Nanobody mutations at the interface with a DUF4143 protein

The target was a bacterial DUF4143 domain-containing protein.

Target sequence: MGGAFFEGWVVGETVKAFASLGRKADIYYWRSHDGLEVDLLIQIGTKIHPVEIKLTATPTPHHLKPLNSFRKLAGKDAAEKGLLVCRVKEMKPLPENNLALPWHEFPKWLRGELEKA

Starting nanobody sequence, numbered sequentially rather than by an antibody scheme: EVQLLESGGGLVQAGDSLRLSCAASGRTFSIEIVGWFRQAPGKEREFVAAIYRRDGSTYYADSVKGRFTISRDNAKNTVYLQMNSLKPEDTAIYYCAATEDYFLGITYLPSLYHYWGQGTQVTVSS

Backbone model:
Amino acid sequence: MGGAFFEGWVVGETVKAFASLGRKADIYYWRSHDGLEVDLLIQIGTKIHPVEIKLTATPTPHHLKPLNSFRKLAGKDAAEKGLLVCRVKEMKPLPENNLALPWHEFPKWLRGELEKA
Amino acid sequence: EVQLLESGGGLVQAGDSLRLSCAASGRTFSIEIVGWFRQAPGKEREFVAAIYRRDGSTYYADSVKGRFTISRDNAKNTVYLQMNSLKPEDTAIYYCAATEDYFLGITYLPSLYHYWGQGTQVTVSS
């Protein structure tokens, strides 16, 4: 599974989760002037959740940099945690209040967040 | 590195029109999005309109659609907010804001704008 196909799947699952609630998906994009990029931002309630999507089982600090930069920029409007959807075997905390999420757990995570909003 | 100066505010009657200007100076070529926000007394700053540098696309808050028009004059590095059919609810300090970042869809968040003007007062009496 290539990276673009993987990203497409995550976006598709997001659209389906919102649609099951009768809503259009609140998904967005950000690129900083410095070249950092978060391809998937999801608005859930009043917060914007930055989501990075990587075909890796071994998260690195480089994977977290866009998440950290967006959350710093957006301040109160950003979710408290950045999300890295990847190939880890189980959900685990990452530095700077980020979360690694196994890709197959993403739909459940999203449903849970939408229900809390 | 970028400075924004709003002008054109004032006291008007309900139903009147008013045009606000936002003059940009400094490294204006790096700006990707210019937005207008407003803040009424005791309320949070709220989005009014935004315009993208690259394609001129515009976005509006629902409360102003059909009444307000954002536009630009690149030769003058100026963005305008044409406000028609003004209502007392439009009374606020209007702020111009700009960012060098690119957003697709979330132009309404004030926190995402790097540069802010000092604001211009618009008062609409009934």
């Amino acid at each position: 599974m290539g990276g673009a196909f993987f990203e497409g799947w995550v976006v598709g699952e997001t659209v389906k989760a919102f649609a099951s609630l009768g809503r259009k998906a609140d998904i967005y994009y950000w690129r900083s002037h410095d070249g950092l990029e978060v391809d998937l931002l999801i608005q859930i309630g009043t917060k914007i959740h930055p989501v990075e999507i990587k075909l890796t089982a071994t998260p690195t600090p480089h994977h977290l940099k866009p998440l950290n930069s967006f959350r710093k920029l957006a301040g109160k409007d950003a979710a408290e945690k950045g999300l890295l959807v990847c190939r880890v075997k189980e959900m685990k905390p990452l530095p700077e209040n980020n979360l690694a999420l196994p890709w197959h757990e993403f739909p459940k995570w999203l449903r849970g967040e939408l229900e809390k909003a | 590195e970028v400075q924004l100066l709003e002008s054109g505010g004032g006291l008007v009657q309900a139903g009147d029109s008013l045009r606000l200007s936002c003059a940009a100076s400094g490294r204006t070529f790096s700006i990707e999005i210019v937005g207008w926000f407003r803040q009424a007394p005791g309320k949070e700053r709220e989005f009014v309109a935004a315009i993208y540098r690259r394609d001129g696309s515009t976005y509006y808050a629902d409360s102003v659609k059909g009444r307000f028009t954002i536009s630009r004059d690149n030769a003058k590095n100026t963005v305008y907010l044409q406000m028609n059919s003004l209502k007392p609810e439009d009374t606020a300090i209007y702020y111009c804001a700009a960012t060098e970042d690119y957003f697709l869809g979330i132009t309404y968040l004030p926190s995402l704008y790097h540069y802010w003007g000092q604001g211009t007062q618009v008062t609409v009496s009934s």

All structures and outcomes described here were predicted by computation, and none was measured in an experiment.

The first variant carried Leu109→Asn in CDR3, the nanobody's third hypervariable loop. Think of it as a large downgrade to predicted binding. Leu109 had rested against the target's Asp77, whereas the asparagine variant could not be placed on the target with confidence. Although an aspartate might seem to invite a polar neighbour, the result suggested that the site needed leucine's nonpolar bulk and shape. The starting design remained the parent sequence, the best so far and the basis for the next variant.

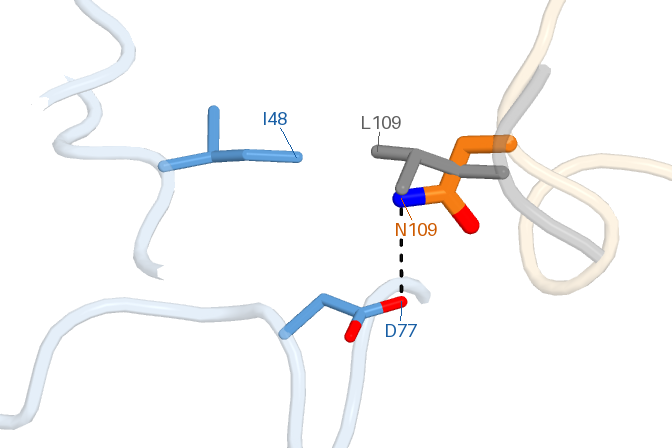
Binder mutation Leu109→Asn, with the old side chain in gray, the new one in orange, and target residues Ile48 and Asp77 in blue. Here and below, any dashes link polar atoms that lie close in one sampled model; the discussion ignores those that don't recur across predictions.

Swapping in Asp101→Glu, also in CDR3, was predicted to leave the nanobody a far weaker binder. Asp101 had hydrogen-bonded to the target's Trp30 and His33, including the His33 backbone, and packed against Trp30 and Ser32. Glutamate gave no reliable model of the complex. It kept the charge but added a methylene group, which probably pushed the carboxylate beyond its closely arranged partners. Aspartate was retained.

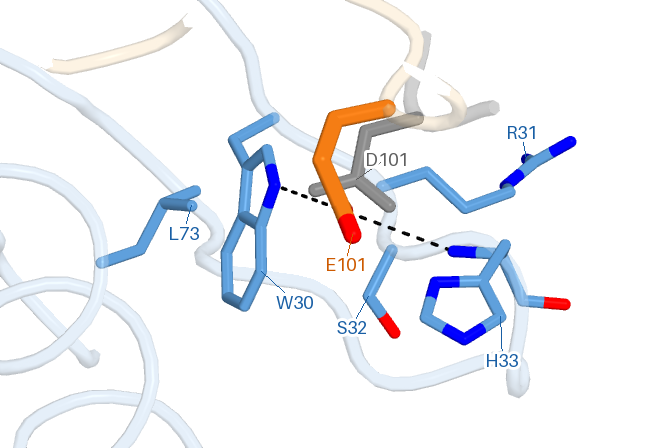
Binder mutation Asp101→Glu with target residues Trp30, Arg31, Ser32 and His33.

In the Gly105→Tyr variant, the modelled interaction with the target suffered greatly. This CDR3 glycine had only grazed the target's Tyr28, yet replacing it left the binding arrangement uncertain. There may have been no room for a ring, or the loop may have needed a backbone conformation that glycine adopts easily. The parent sequence was unchanged.

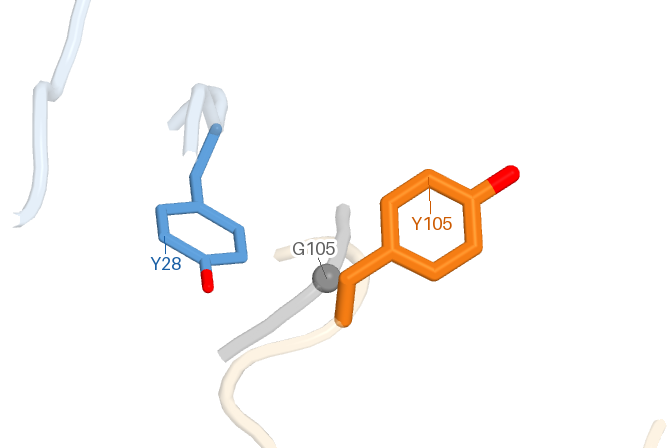
Binder mutation Gly105→Tyr with the target's Tyr28.

Engineered into the parent sequence, the Leu104→Ile mutation roughly preserved predicted binding. Both residues packed against the target's Tyr29 and made a backbone-to-backbone hydrogen bond with it. Such a bond does not involve the side chain directly, which may explain why this CDR3 position tolerated a change in branching. With no clear gain, the mutation was not carried forward.

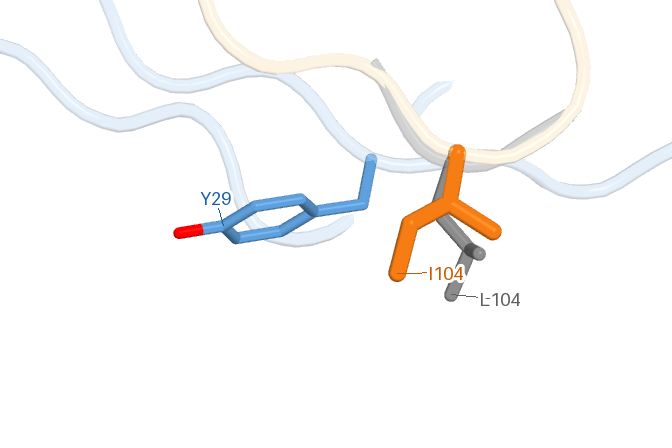
Binder mutation Leu104→Ile with the target's Tyr29.

The computed affinity of the Tyr102→Phe variant, set against the parent sequence, came out about even. Phenylalanine kept this CDR3 residue's packing against the target's Tyr29 and its main-chain hydrogen bond to the backbone of Arg31. The tyrosine hydroxyl therefore seemed to contribute little. The parent sequence kept Tyr102.

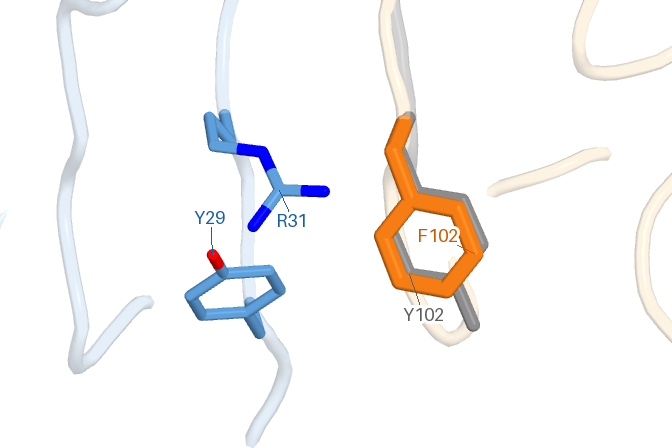
Binder mutation Tyr102→Phe with target residues Tyr29 and Arg31.

Next came His114→Ser, near the end of CDR3. Think of it as an essentially neutral mutation for predicted binding. Histidine had lightly brushed the target's His33 and Leu73, and the smaller serine made no consistent contact with the target. Those marginal contacts were apparently dispensable, but removing them brought no benefit, so histidine stayed.

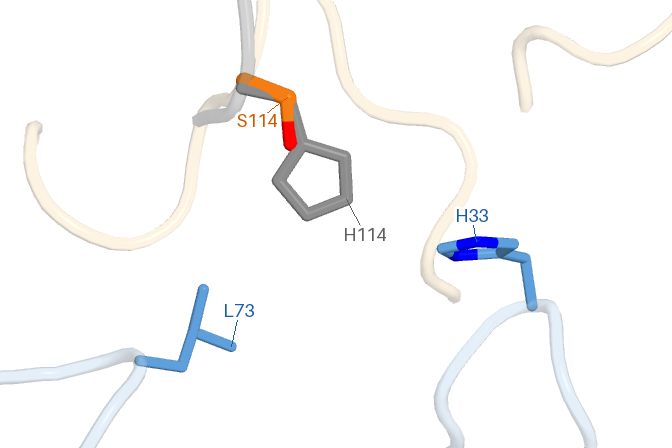
Binder mutation His114→Ser with target residues His33 and Leu73.

Swapping in Leu109→Gly left the nanobody a much weaker binder in the predictions. Leucine's packing against the target's Asp77 gave way to a complex that could not be modelled confidently. Glycine both removed the side chain and made the backbone more flexible, but the similar result with asparagine pointed to lost leucine packing as the shared cause. The mutation was discarded.

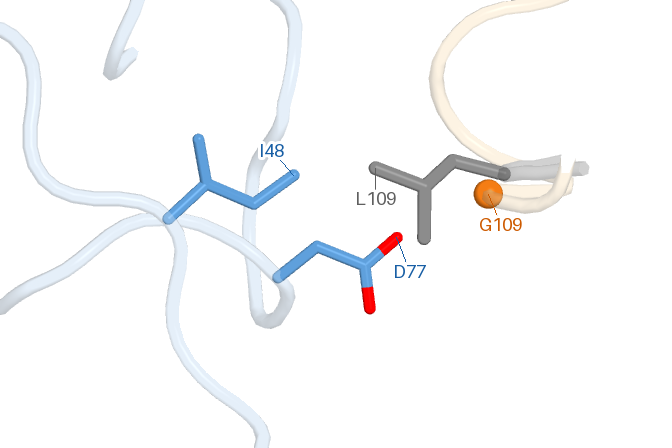
Binder mutation Leu109→Gly with target residues Ile48 and Asp77.

With Ser111→Glu in CDR3, the predicted interaction suffered severely. Serine had sat against the target's Ala74 and hydrogen-bonded to Asp77, while the glutamate variant had no well-defined position on the target. A longer, negatively charged side chain would plausibly crowd the helix bearing Ala74 and repel Asp77 in the adjoining loop. This variant was set aside.

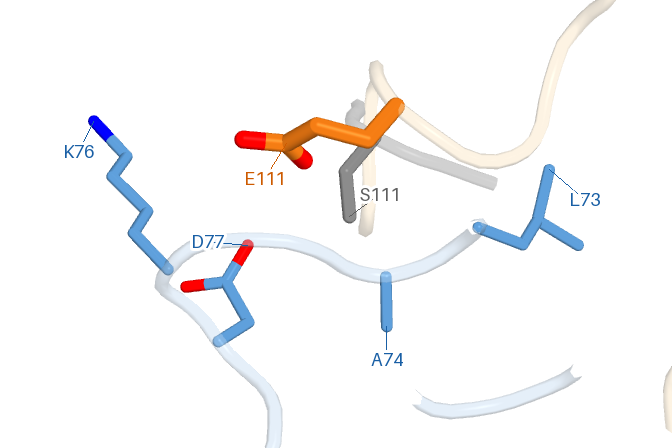
Binder mutation Ser111→Glu with target residues Leu73, Ala74, Lys76 and Asp77.

Introduced into CDR3 of the parent sequence, Phe103→Met tightened predicted binding. Phenylalanine had packed against the target's Trp30, on a strand, and Leu73, on a helix. In this model methionine packed only against Trp30, so the contacts alone did not explain the gain. Its flexible, nonpolar side chain may have fitted the space with less strain than a rigid ring. The variant became the new parent sequence.

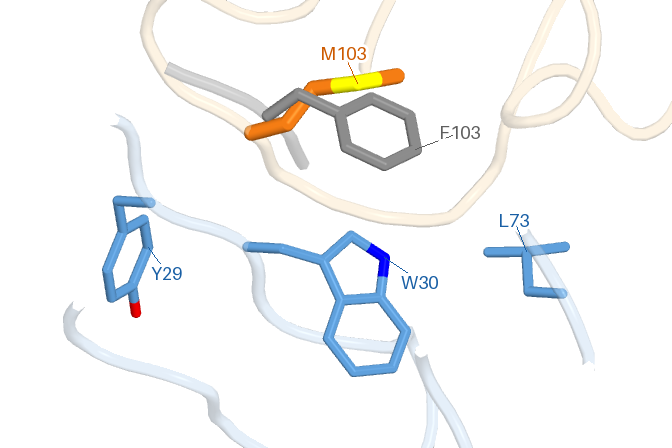
Binder mutation Phe103→Met with target residues Tyr29, Trp30 and Leu73.

The predicted affinity of the Ile106→Leu variant came out ahead of that of the new parent sequence. In CDR3, isoleucine and leucine alike lay against the target's strand residues Tyr28 and Ile48. Elsewhere, the binder's Ser111 gained a hydrogen bond to the backbone of the target's Ala74. Moving the side-chain branch away from the backbone may have let the loop settle better while keeping its hydrophobic contacts. Leu106 was carried forward with Met103.

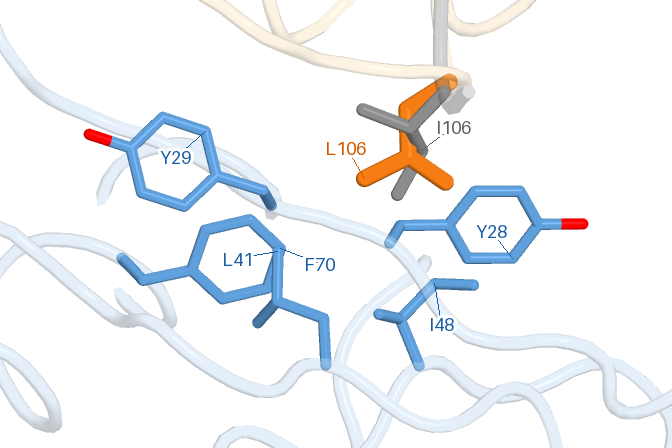
Binder mutation Ile106→Leu with target residues Tyr28, Leu41, Ile48 and Phe70.

Think of the next mutation, Glu100→Thr, as about neutral for modelled binding. At this position early in CDR3, threonine packed against the target's loop residue His33 just as glutamate had. The contact seemed to require neither a negative charge nor a long side chain. Glu100 remained in the parent sequence.

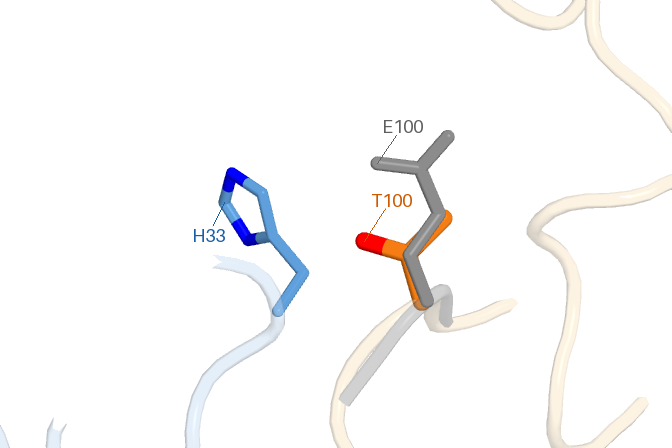
Binder mutation Glu100→Thr with the target's His33.

Swapping in Leu112→Ile was predicted to make the nanobody a weaker binder. This CDR3 leucine had touched both Leu73 and Ala74 on the target's helix, but isoleucine kept only the Leu73 contact. Since the side chains are equal in size and similarly hydrophobic, the loss probably reflected a poorer match in shape to the helix surface. Leucine was kept.

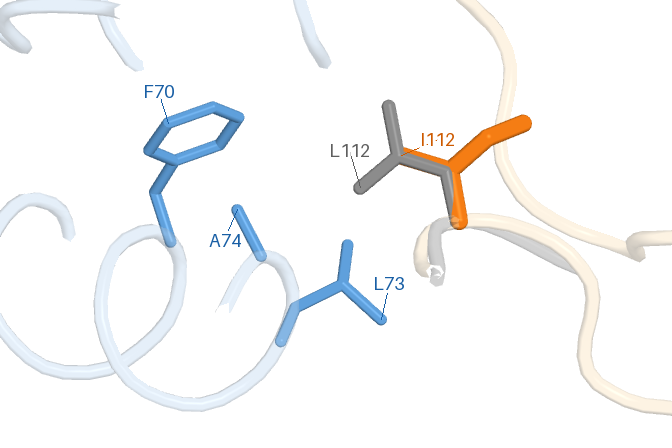
Binder mutation Leu112→Ile with target residues Phe70, Leu73 and Ala74.

The computed interaction between the target and the Leu106→Gly variant suffered heavily. Where leucine had packed against the target's Tyr28 and Ile48, glycine scarcely reached Tyr28. The binder's Tyr108 picked up packing and a hydrogen bond with Tyr28, but these apparently could not make up for the missing hydrophobic side chain. The parent sequence stood.

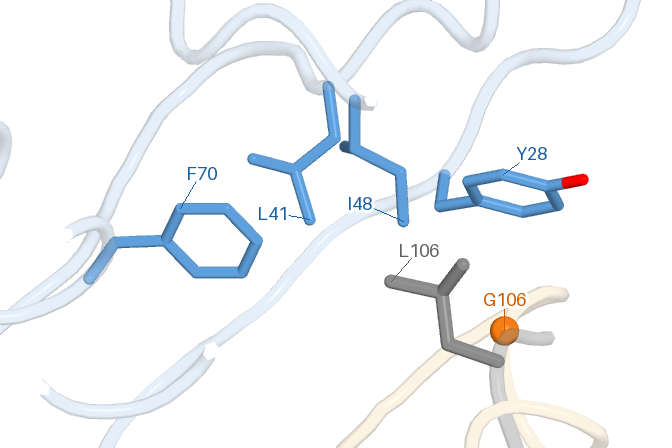
Binder mutation Leu106→Gly with target residues Tyr28, Leu41, Ile48 and Phe70.

Built into the parent sequence, Leu106→Phe greatly loosened predicted binding. Leucine had fitted against the target's Tyr28 and Ile48, but no dependable bound structure emerged with phenylalanine. Taken with the glycine and isoleucine variants, this suggested a hydrophobic site that needed filling, was sensitive to shape, and had too little room for an aromatic ring. Leu106 again stayed.

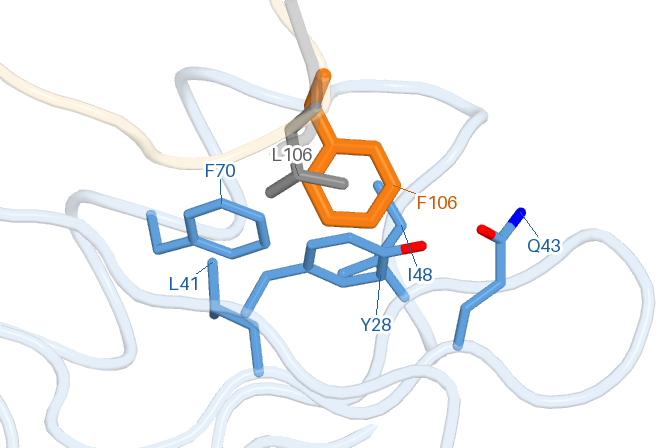
Binder mutation Leu106→Phe with target residues Tyr28, Leu41, Gln43, Ile48 and Phe70.

The modelled affinity of the Tyr102→Gly variant, compared with the parent sequence, came out behind. Glycine kept the backbone hydrogen bond to the target's Arg31 but lost the packing against Tyr29. Because phenylalanine had earlier served about as well as tyrosine, the ring appeared to be the useful part of this side chain. The mutation was dropped.

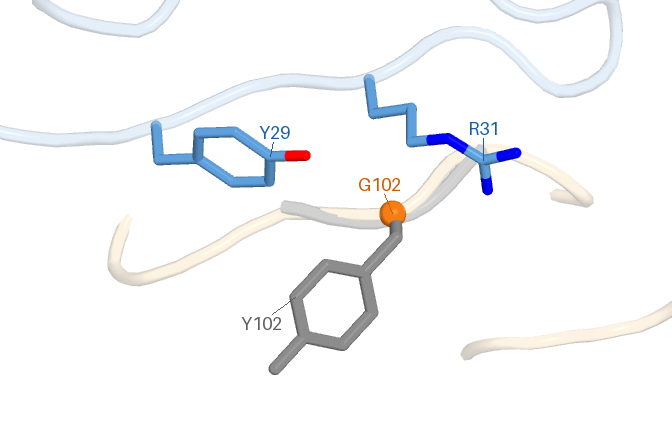
Binder mutation Tyr102→Gly with target residues Tyr29 and Arg31.

Another variant carried Ser111→Gly. Think of it as an upgrade to predicted binding. Serine had packed against the target's Ala74 and hydrogen-bonded to both the Ala74 backbone and Asp77, whereas glycine only skimmed Leu73. Meanwhile the binder's Leu109 gained packing against the target's Leu73, and the binder's Leu112 lost its contact with Ala74. These changes gave no obvious reason for the gain. One reading, consistent with the glutamate result, was that less bulk here let the loop sit more comfortably against the helix. Gly111 joined the parent sequence.

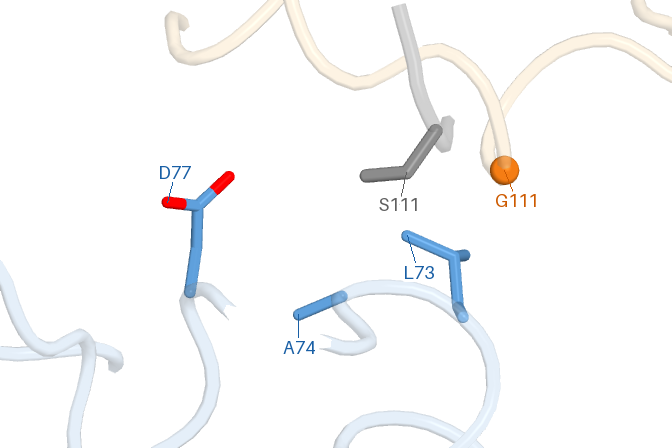
Binder mutation Ser111→Gly with target residues Leu73, Ala74 and Asp77.

Swapping in Leu109→Ile gave a nanobody predicted to bind far more weakly. By now Leu109 lay against the target's Ile48, Leu73 and Asp77. Isoleucine kept Ile48 and Asp77 but traded Leu73 for Ala74, while the binder's Leu106 and Leu112 gained contacts with the target's Phe70 and Trp30, respectively. The size of the loss was not evident from these contacts, though branching next to the backbone may have shifted the loop unfavorably. With asparagine and glycine also faring poorly, the site seemed to need leucine's particular shape, and leucine was retained.

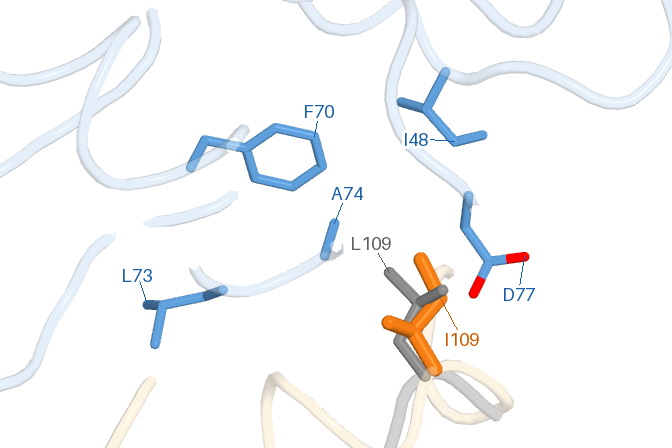
Binder mutation Leu109→Ile with target residues Ile48, Phe70, Leu73, Ala74 and Asp77.

In the Leu104→Asn variant, the predicted interaction with the target benefited greatly. Asparagine kept leucine's packing and backbone-to-backbone hydrogen bond with the target's Tyr29, and added packing against Tyr28 and a side-chain hydrogen bond to the Tyr29 backbone. The binder's Met103 also gained contact with the target's Leu41. The amide probably helped by satisfying a polar backbone group on the target's strand, which neither the leucine nor the isoleucine side chain could do. Asn104 was kept.

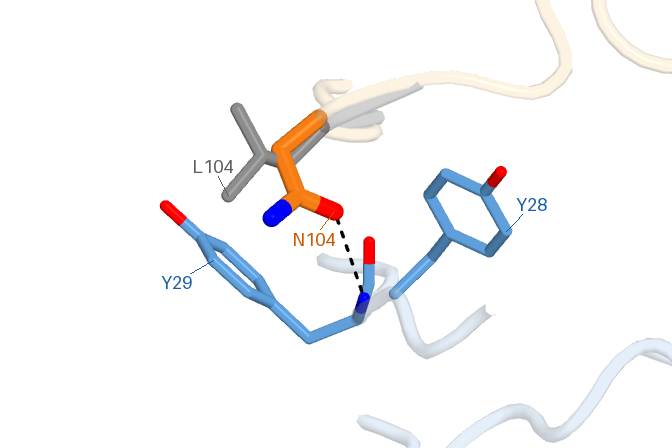
Binder mutation Leu104→Asn with target residues Tyr28 and Tyr29.

The best design overall combined Phe103→Met + Leu104→Asn + Ile106→Leu + Ser111→Gly. It was predicted to bind far better than the starting nanobody, through a confidently modelled interface formed by CDR3.

Final nanobody sequence: EVQLLESGGGLVQAGDSLRLSCAASGRTFSIEIVGWFRQAPGKEREFVAAIYRRDGSTYYADSVKGRFTISRDNAKNTVYLQMNSLKPEDTAIYYCAATEDYMNGLTYLPGLYHYWGQGTQVTVSS

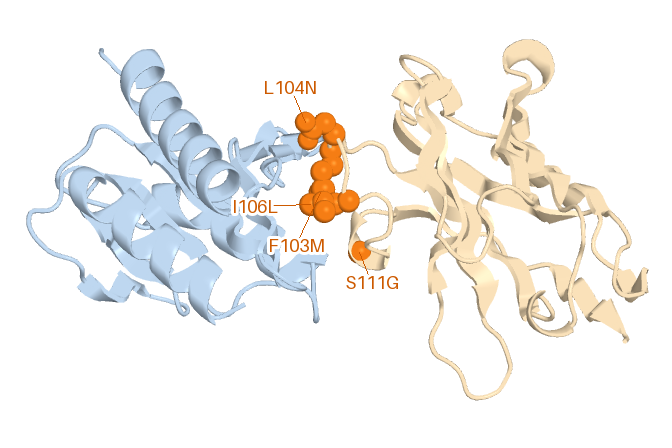
The whole final complex, with the target in pale blue, the binder in pale orange, and side chains that differ from the start as orange spheres.

Taken together, the predictions favored a CDR3 that paired its backbone with the target's strand at Tyr29 and Arg31 and supported that pairing with well-fitted side chains. On the binder, this meant a short aspartate at 101 to hydrogen-bond with the target's Trp30 and His33, an aromatic ring at 102 against the target's Tyr29, and asparagine at 104 to reach that tyrosine's backbone. The binder's Tyr108 hydrogen-bonded to the target's Gln43, although its importance was never tested by mutation.

Against the target's neighbouring hydrophobic surface, the predictions favored nonpolar side chains of particular shapes. In the final model, the binder's flexible Met103 lay against Trp30, Leu41, Phe70 and Leu73, its Leu106 against Tyr28 and Ile48, and its Leu109 against Ile48, Leu73, Ala74 and Asp77. Leucine was also preferred at binder position 112, though it was not among the final model's main contacts. Glycine was the best residue tried at 105 and 111, while 100 and 114 tolerated the replacements tested.

The changes to avoid in the binder, according to the predictions, were lengthening Asp101, stripping the side chain from 102, 106 or 109, putting asparagine at 109, placing an aromatic ring at 105 or 106, introducing glutamate at 111, and treating isoleucine as interchangeable with leucine at 106, 109 or 112.